# A nanobody against the MPT converting factor of Picrophilus torridus

The nanobody covered a β-sheet face and adjoining loops on subunit 1 of the molybdopterin (MPT) converting factor from Picrophilus torridus. Aromatic and aliphatic side chains filled this surface, and charged residues bordered it.

Target sequence: MIRIIYFAAARDRSGTDNEYIDYKGSLTELKKIIYERHNDLKSMDLLFAVNRRYVDDCIIKDGDEIAVFPPVSGG

Starting nanobody: QVQLVESGGGLVQAGGSLRLSCAASGSIDDFFMMGWYRQAPGKQRELVAAIFDNGKPEYADSVKGRFTISRDNAKNTVYLQMNSLKPGDTAVYYCNLFYFEGDDEYHYWGQGTQVTVSS

Predicted complex (target, then binder):
């Protein structure tokens, strides 16, 4: 299980603040899954952090935490 | 508690250059992102440039190749070098610092510095 945490407008558009899914694989493929689960996020530019770090791509493993957030458009 | 102070704004002719500075005070060792946003009158605040905890910069398409973000870790200061300025770059520029603590996100904003580009 991995935990996906939605911040700011991503939380509002997805309708949830977090969720758990059973996933192993690349972050690149996980991004596609997130957009497919939450069609309302497809119009947003989103940033992704893995275990609170910015990464280009990595292998997502059990127990990982994925933060999903937009570039901040205001306070 | 973090405080951000911007400087370096001003009036410049199109094609000119400016260098913005954002000095951070307080504890910033665990930041996720520092960046520059801008807001023109009647428009929403938009991301201009960011530098992440791994040192990677990101830029808005409208400024790629003209603006450069950099960081001085010794002084907790982030810079935005703005070259080939256009009237469309006119805005108030805000420094932002973003970090995670637990399941929460925290954003700190500076007061803003005006950049005006005359044709």

All structures were computed, and each change in binding reflects a model's assessment of the interface, not a measurement. Numbering is sequential along each chain, without an antibody scheme.

Initially, the nanobody's CDR2 lay against target R53 and Y54, CDR3 covered target F7 and F69, and CDR1 touched both patches. The framework met target V72.

## The aromatic face and its rim

The first mutant, F52L/F100I, ranked lower than the starting design. Binder F52 had rested on target L47 and Y54, and binder F100 on target F7, R52, A67 and F69. The mutant could not be placed reliably, but its smaller side chains may have covered these patches poorly.

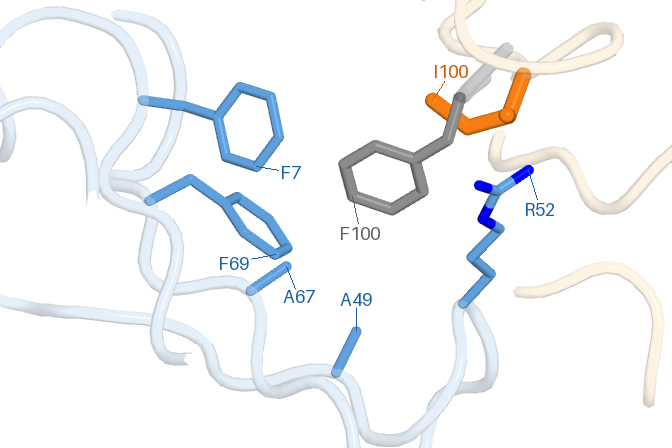
F100I overlaid on the earlier pose near target F7, R52 and F69, with the old side chain gray, the new one orange and target residues blue. Dashes in these pictures mark polar contacts in a single prediction; a bond that most other predictions lack is treated as absent in the text.

Predicted binding was reduced by D53P/N54H/E58D. Binder D53 and N54 had hydrogen-bonded to the backbone of target Y54, and D53 had formed a salt bridge with target R53, while binder E58 was peripheral. No dependable pose emerged; proline may have distorted the loop.

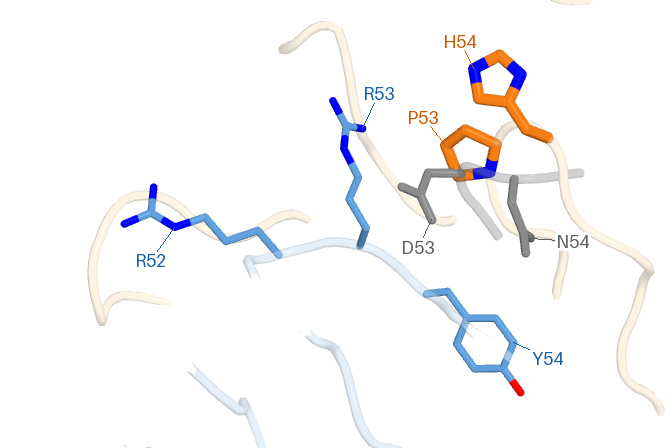
D53P/N54H overlaid on the earlier pose beside target R52, R53 and Y54.

K56M/H107L left predicted binding essentially unchanged and was not kept. Methionine still lay against target Y54 but could not retain lysine's salt bridge to target D56, and leucine lost histidine's contact with target V72. A new hydrogen bond from binder E105 to the backbone of target A8 may have compensated.

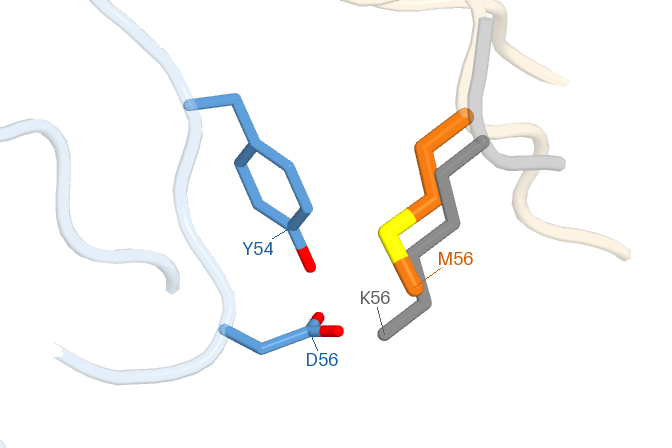
K56M beside target Y54 and D56.

F32N/D53L was predicted to impair binding. It removed a ring that had touched target A49, R53, Y54 and F69, along with the charge paired with target R53. Either loss could have mattered, and the pose was uncertain.

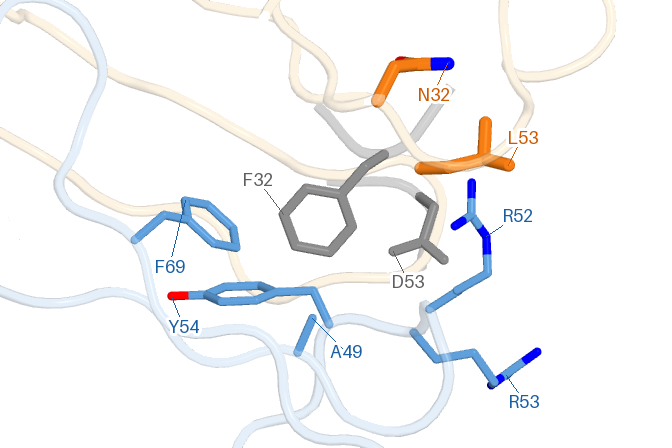
F32N/D53L near target A49, R53, Y54 and F69.

F100Y/D103I ranked higher and became the running best. Tyrosine kept contact with target F7, R52 and A67, left F69, and hydrogen-bonded through its backbone to R52. Binder D103 had paired with target R3 but sat near the like charge of E65; isoleucine instead lay against target I5 and N18. Binder E105 also gained a salt bridge to target R11 and a hydrogen bond to the A8 backbone. Relief of repulsion plausibly helped, although neither replacement was tested alone.

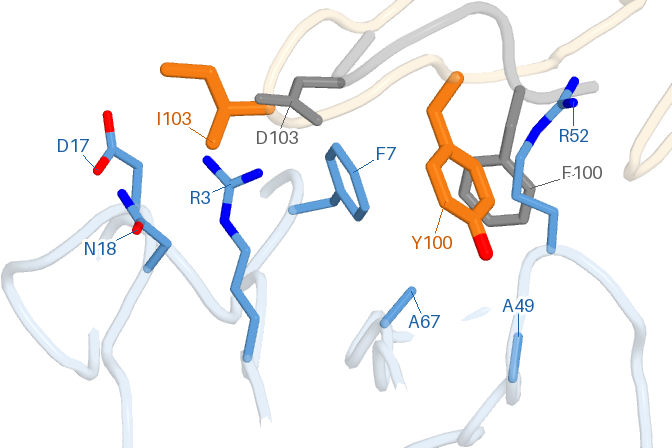
F100Y/D103I among target R3, F7, N18 and R52.

## CDR2 and the target loop around Y54

On this background, D53N improved predicted binding and was carried forward. The aspartate had by then lost its salt bridge, though it still touched target R53 and bonded to the Y54 backbone. Asparagine kept those contacts, added a hydrogen bond to the target R52 backbone, and bonded through its own backbone to R53. An amide can donate hydrogen bonds as well as accept them, which probably suited this exposed main chain.

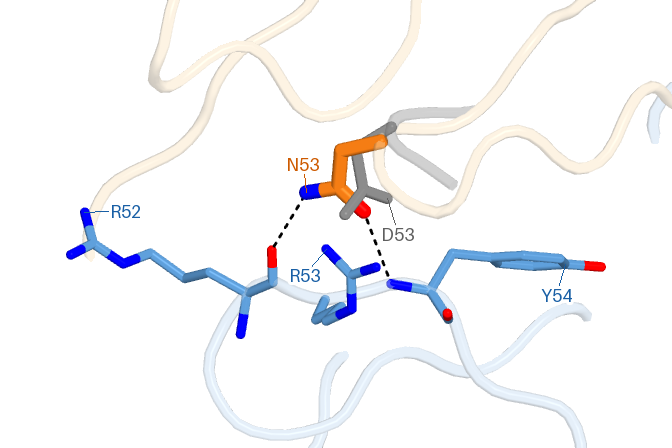
D53N beside target R52, R53 and Y54.

F52V/N54F/Y100Q ranked far lower than the new running best and gave no trustworthy pose. It removed the rings covering target L47 and Y54 and the F7 patch, together with the asparagine bonded to the target Y54 backbone. Their separate costs could not be resolved.

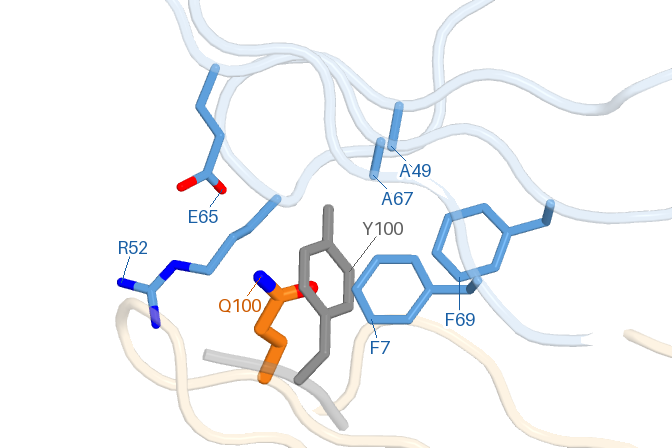
Y100Q overlaid on the earlier pose near target F7, R52 and F69.

With N53D/I103L, predicted binding was reduced. The pose shifted, and the restored aspartate lacked asparagine's hydrogen bonds to target R52 and R53. Leucine still touched target I5 and N18, though not D17, which isoleucine had reached in the running best. Given the earlier D53N result, the reversal was the likelier cause.

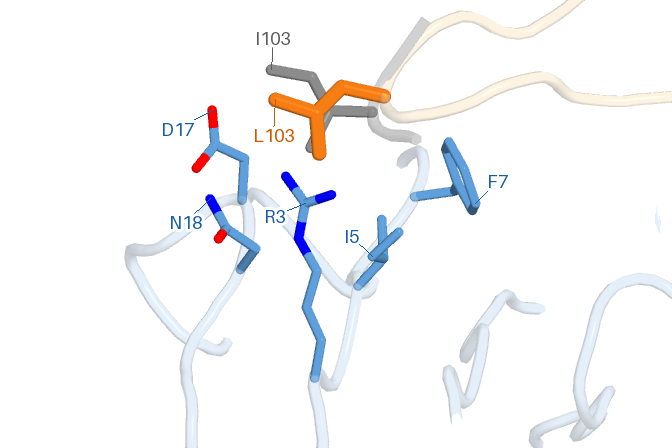
I103L near target I5, D17 and N18.

## The patch around target L47

F32I/F52L ranked about level with the running best and was not retained. Binder F32 had touched target A49, Y54 and F69; in a shifted pose, isoleucine met target R52 and F69. Binder L52 kept target L47 and Y54 and added F69, while binder M33 reached target F69 and P71. This repacking may have offset the loss of the rings.

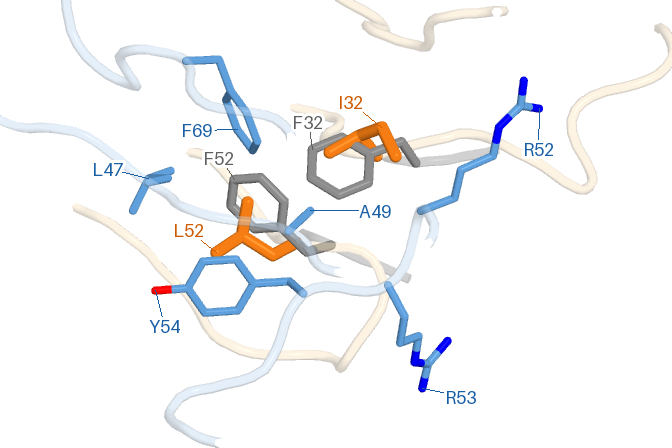
F32I/F52L among target L47, R52, Y54 and F69.

F52L alone was predicted to impair binding. Leucine remained on target Y54 but no longer reached target L47, and binder K56 lost its salt bridge to target D56. Without a shift in pose, the larger phenylalanine seemed necessary to span the patch.

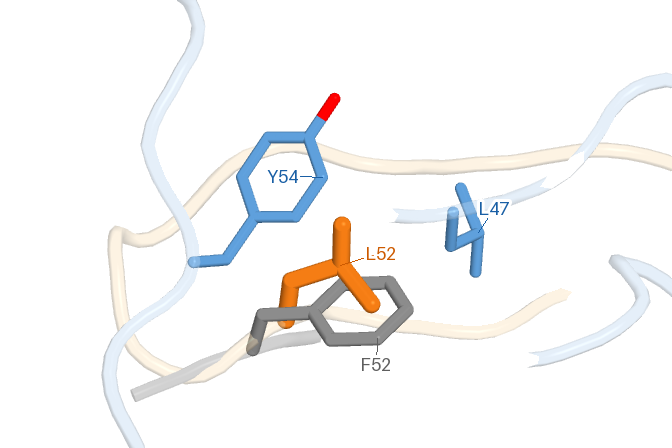
F52L beside target L47 and Y54.

The mutant F52L/E58K ranked lower. Leucine again touched only target Y54. Binder E58 had hydrogen-bonded to that tyrosine and touched target V72, whereas lysine lay against target L47. That contact apparently did not make up for the missing ring.

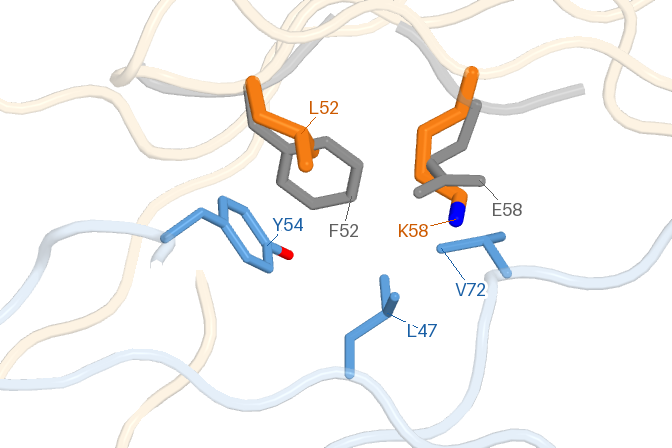
F52L/E58K near target L47, Y54 and V72.

## CDR3 and the edges of the site

Y100D/G102K/E105D greatly reduced predicted binding, and the complex could not be modelled with confidence. Aspartate replaced the ring on target F7, A67 and F69, probably a poor place for a charge. Lysine added bulk where glycine had only grazed the target, and E105D shortened the side chain paired with target R11.

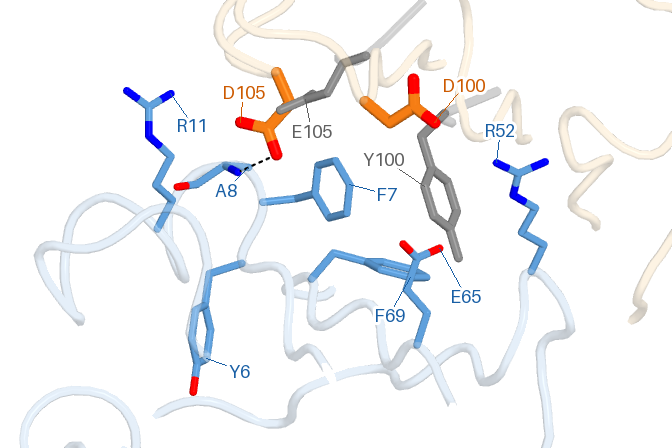
Y100D/E105D near target F7, R11, R52 and F69.

Predicted binding was about the same with E58K/Y99K, which was set aside. Binder position 58 gave up target Y54 and V72 and merely brushed target L47, suggesting that glutamate's contacts were dispensable. Neither residue at binder position 99 engaged the target consistently.

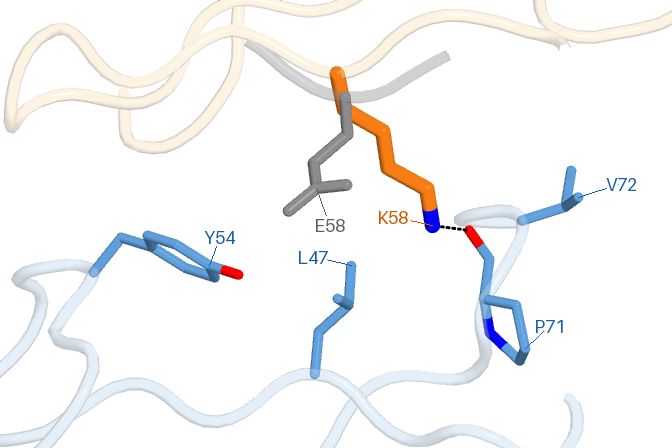
E58K near target L47, Y54 and V72.

F98V/Y100Q/E105Y ranked far lower. Binder F98 had rested on target F69, binder Y100 had spanned target F7 and F69, and binder E105 had paired with target R11. No reliable pose was found, but losing both aromatic cover and a salt bridge was a plausible cause.

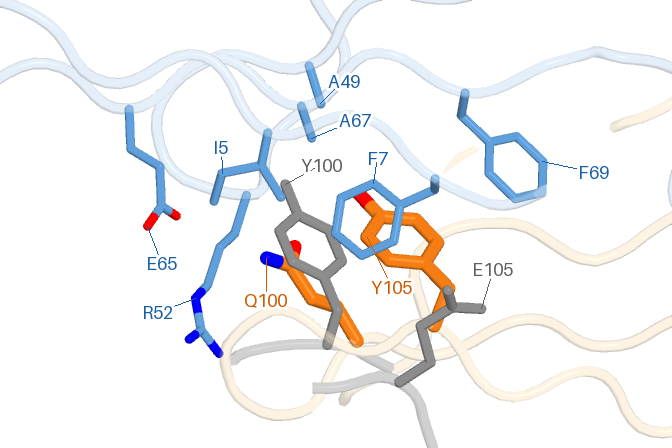
Y100Q/E105Y near target F7, R52, A67 and F69.

## Around target F69 and Y54

F32M made no appreciable difference to predicted binding and was not adopted. Methionine preserved the contacts with target A49 and F69 and exchanged target Y54 for R52. A flexible nonpolar chain could apparently stand in for this ring.

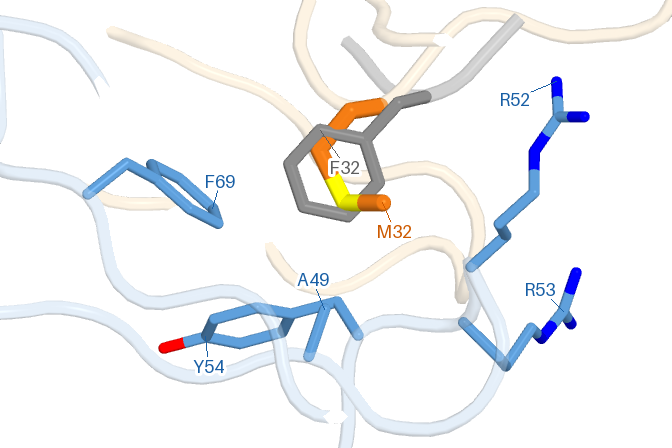
F32M among target A49, R52, Y54 and F69.

N53R/Y59D/Y100F was predicted to impair binding severely, leaving the pose unresolved. Arginine replaced the hydrogen-bonding asparagine beside target R52 and R53, where its bulk and positive charge were probably unwelcome. Binder Y59 had only skimmed target V72, and F100 had been accommodated in the starting design, but neither of those replacements could be ruled out.

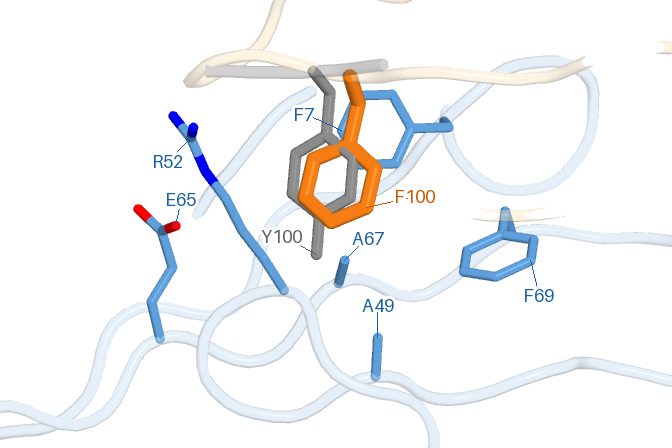
Y100F near target F7, R52, E65 and F69.

F32I/P57L/E58K ranked higher and became the running best. As the pose shifted, binder I32 kept target F69 and traded A49 and Y54 for R52. Binder K58 formed a salt bridge with target D45 in place of glutamate's contacts with Y54 and V72, while binder position 57 had no stable contact before or after. Binder F98 gained target F7, and binder Y100 left target F69 but hydrogen-bonded to E65. F32I and E58K had brought no gain in earlier mutants, so the benefit may have depended on the combination or on freeing the backbone from proline.

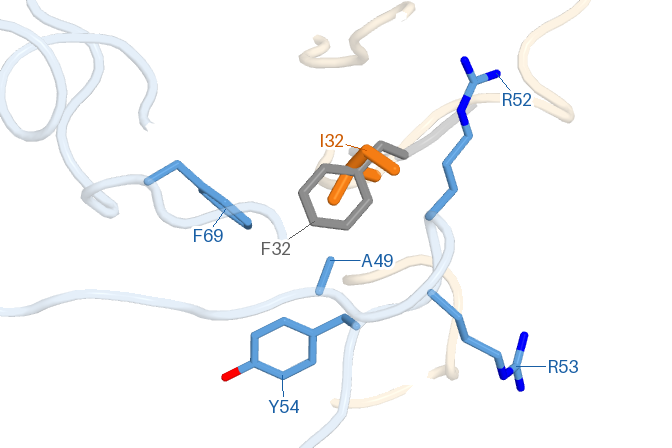
F32I among target A49, R52, Y54 and F69.

Against that design, F52I/F98D sharply reduced predicted binding. Isoleucine replaced the ring spanning target L47 and Y54, and aspartate replaced the ring on target F7 and F69. No credible pose resulted, but burying a carboxylate against those aromatic residues would probably be costly.

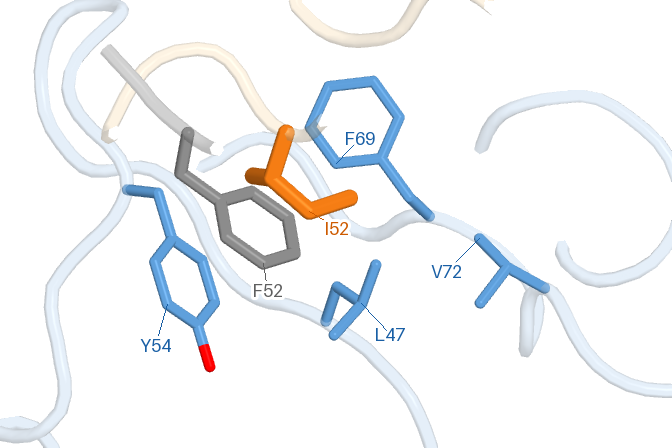
F52I near target L47, Y54 and F69.

## The interface as a whole

The best design carried F32I/D53N/P57L/E58K/F100Y/D103I. It ranked far higher than the start, and its interface was predicted with moderate confidence.

Final nanobody: QVQLVESGGGLVQAGGSLRLSCAASGSIDDFIMMGWYRQAPGKQRELVAAIFNNGKLKYADSVKGRFTISRDNAKNTVYLQMNSLKPGDTAVYYCNLFYYEGIDEYHYWGQGTQVTVSS

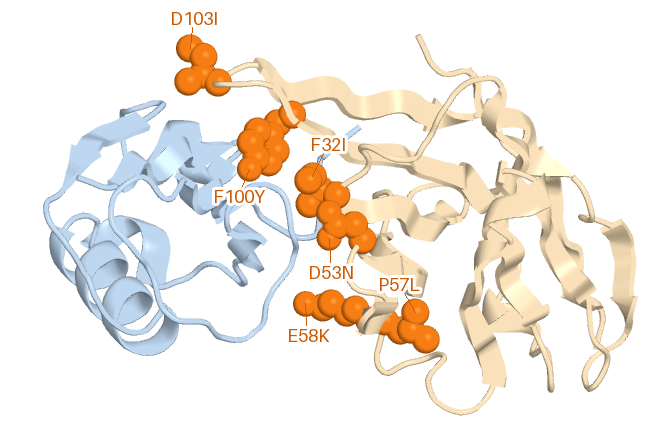
The final complex, with the target pale blue, the binder pale orange and side chains that differ from the start as orange spheres.

The predictions favored an aromatic core, with binder F52 across target L47 and Y54, F98 on target F7 and F69, and Y100 on target F7, R52 and A67. Only F52 was tested alone, so the case for the other rings rested on combined replacements. Binder position 32 was more permissive, accepting phenylalanine, methionine or isoleucine against target F69.

Around that core, the clearest preference was for a neutral amide at binder position 53, bonding alongside binder N54 to the backbone of the target loop. At the rim, the favored design placed nonpolar I103 on target I5, acidic E105 by target R11 and, in the shifted pose, basic K58 by target D45. The predictions argued against shrinking or charging the core rings, and against putting a charge, proline or leucine at binder position 53.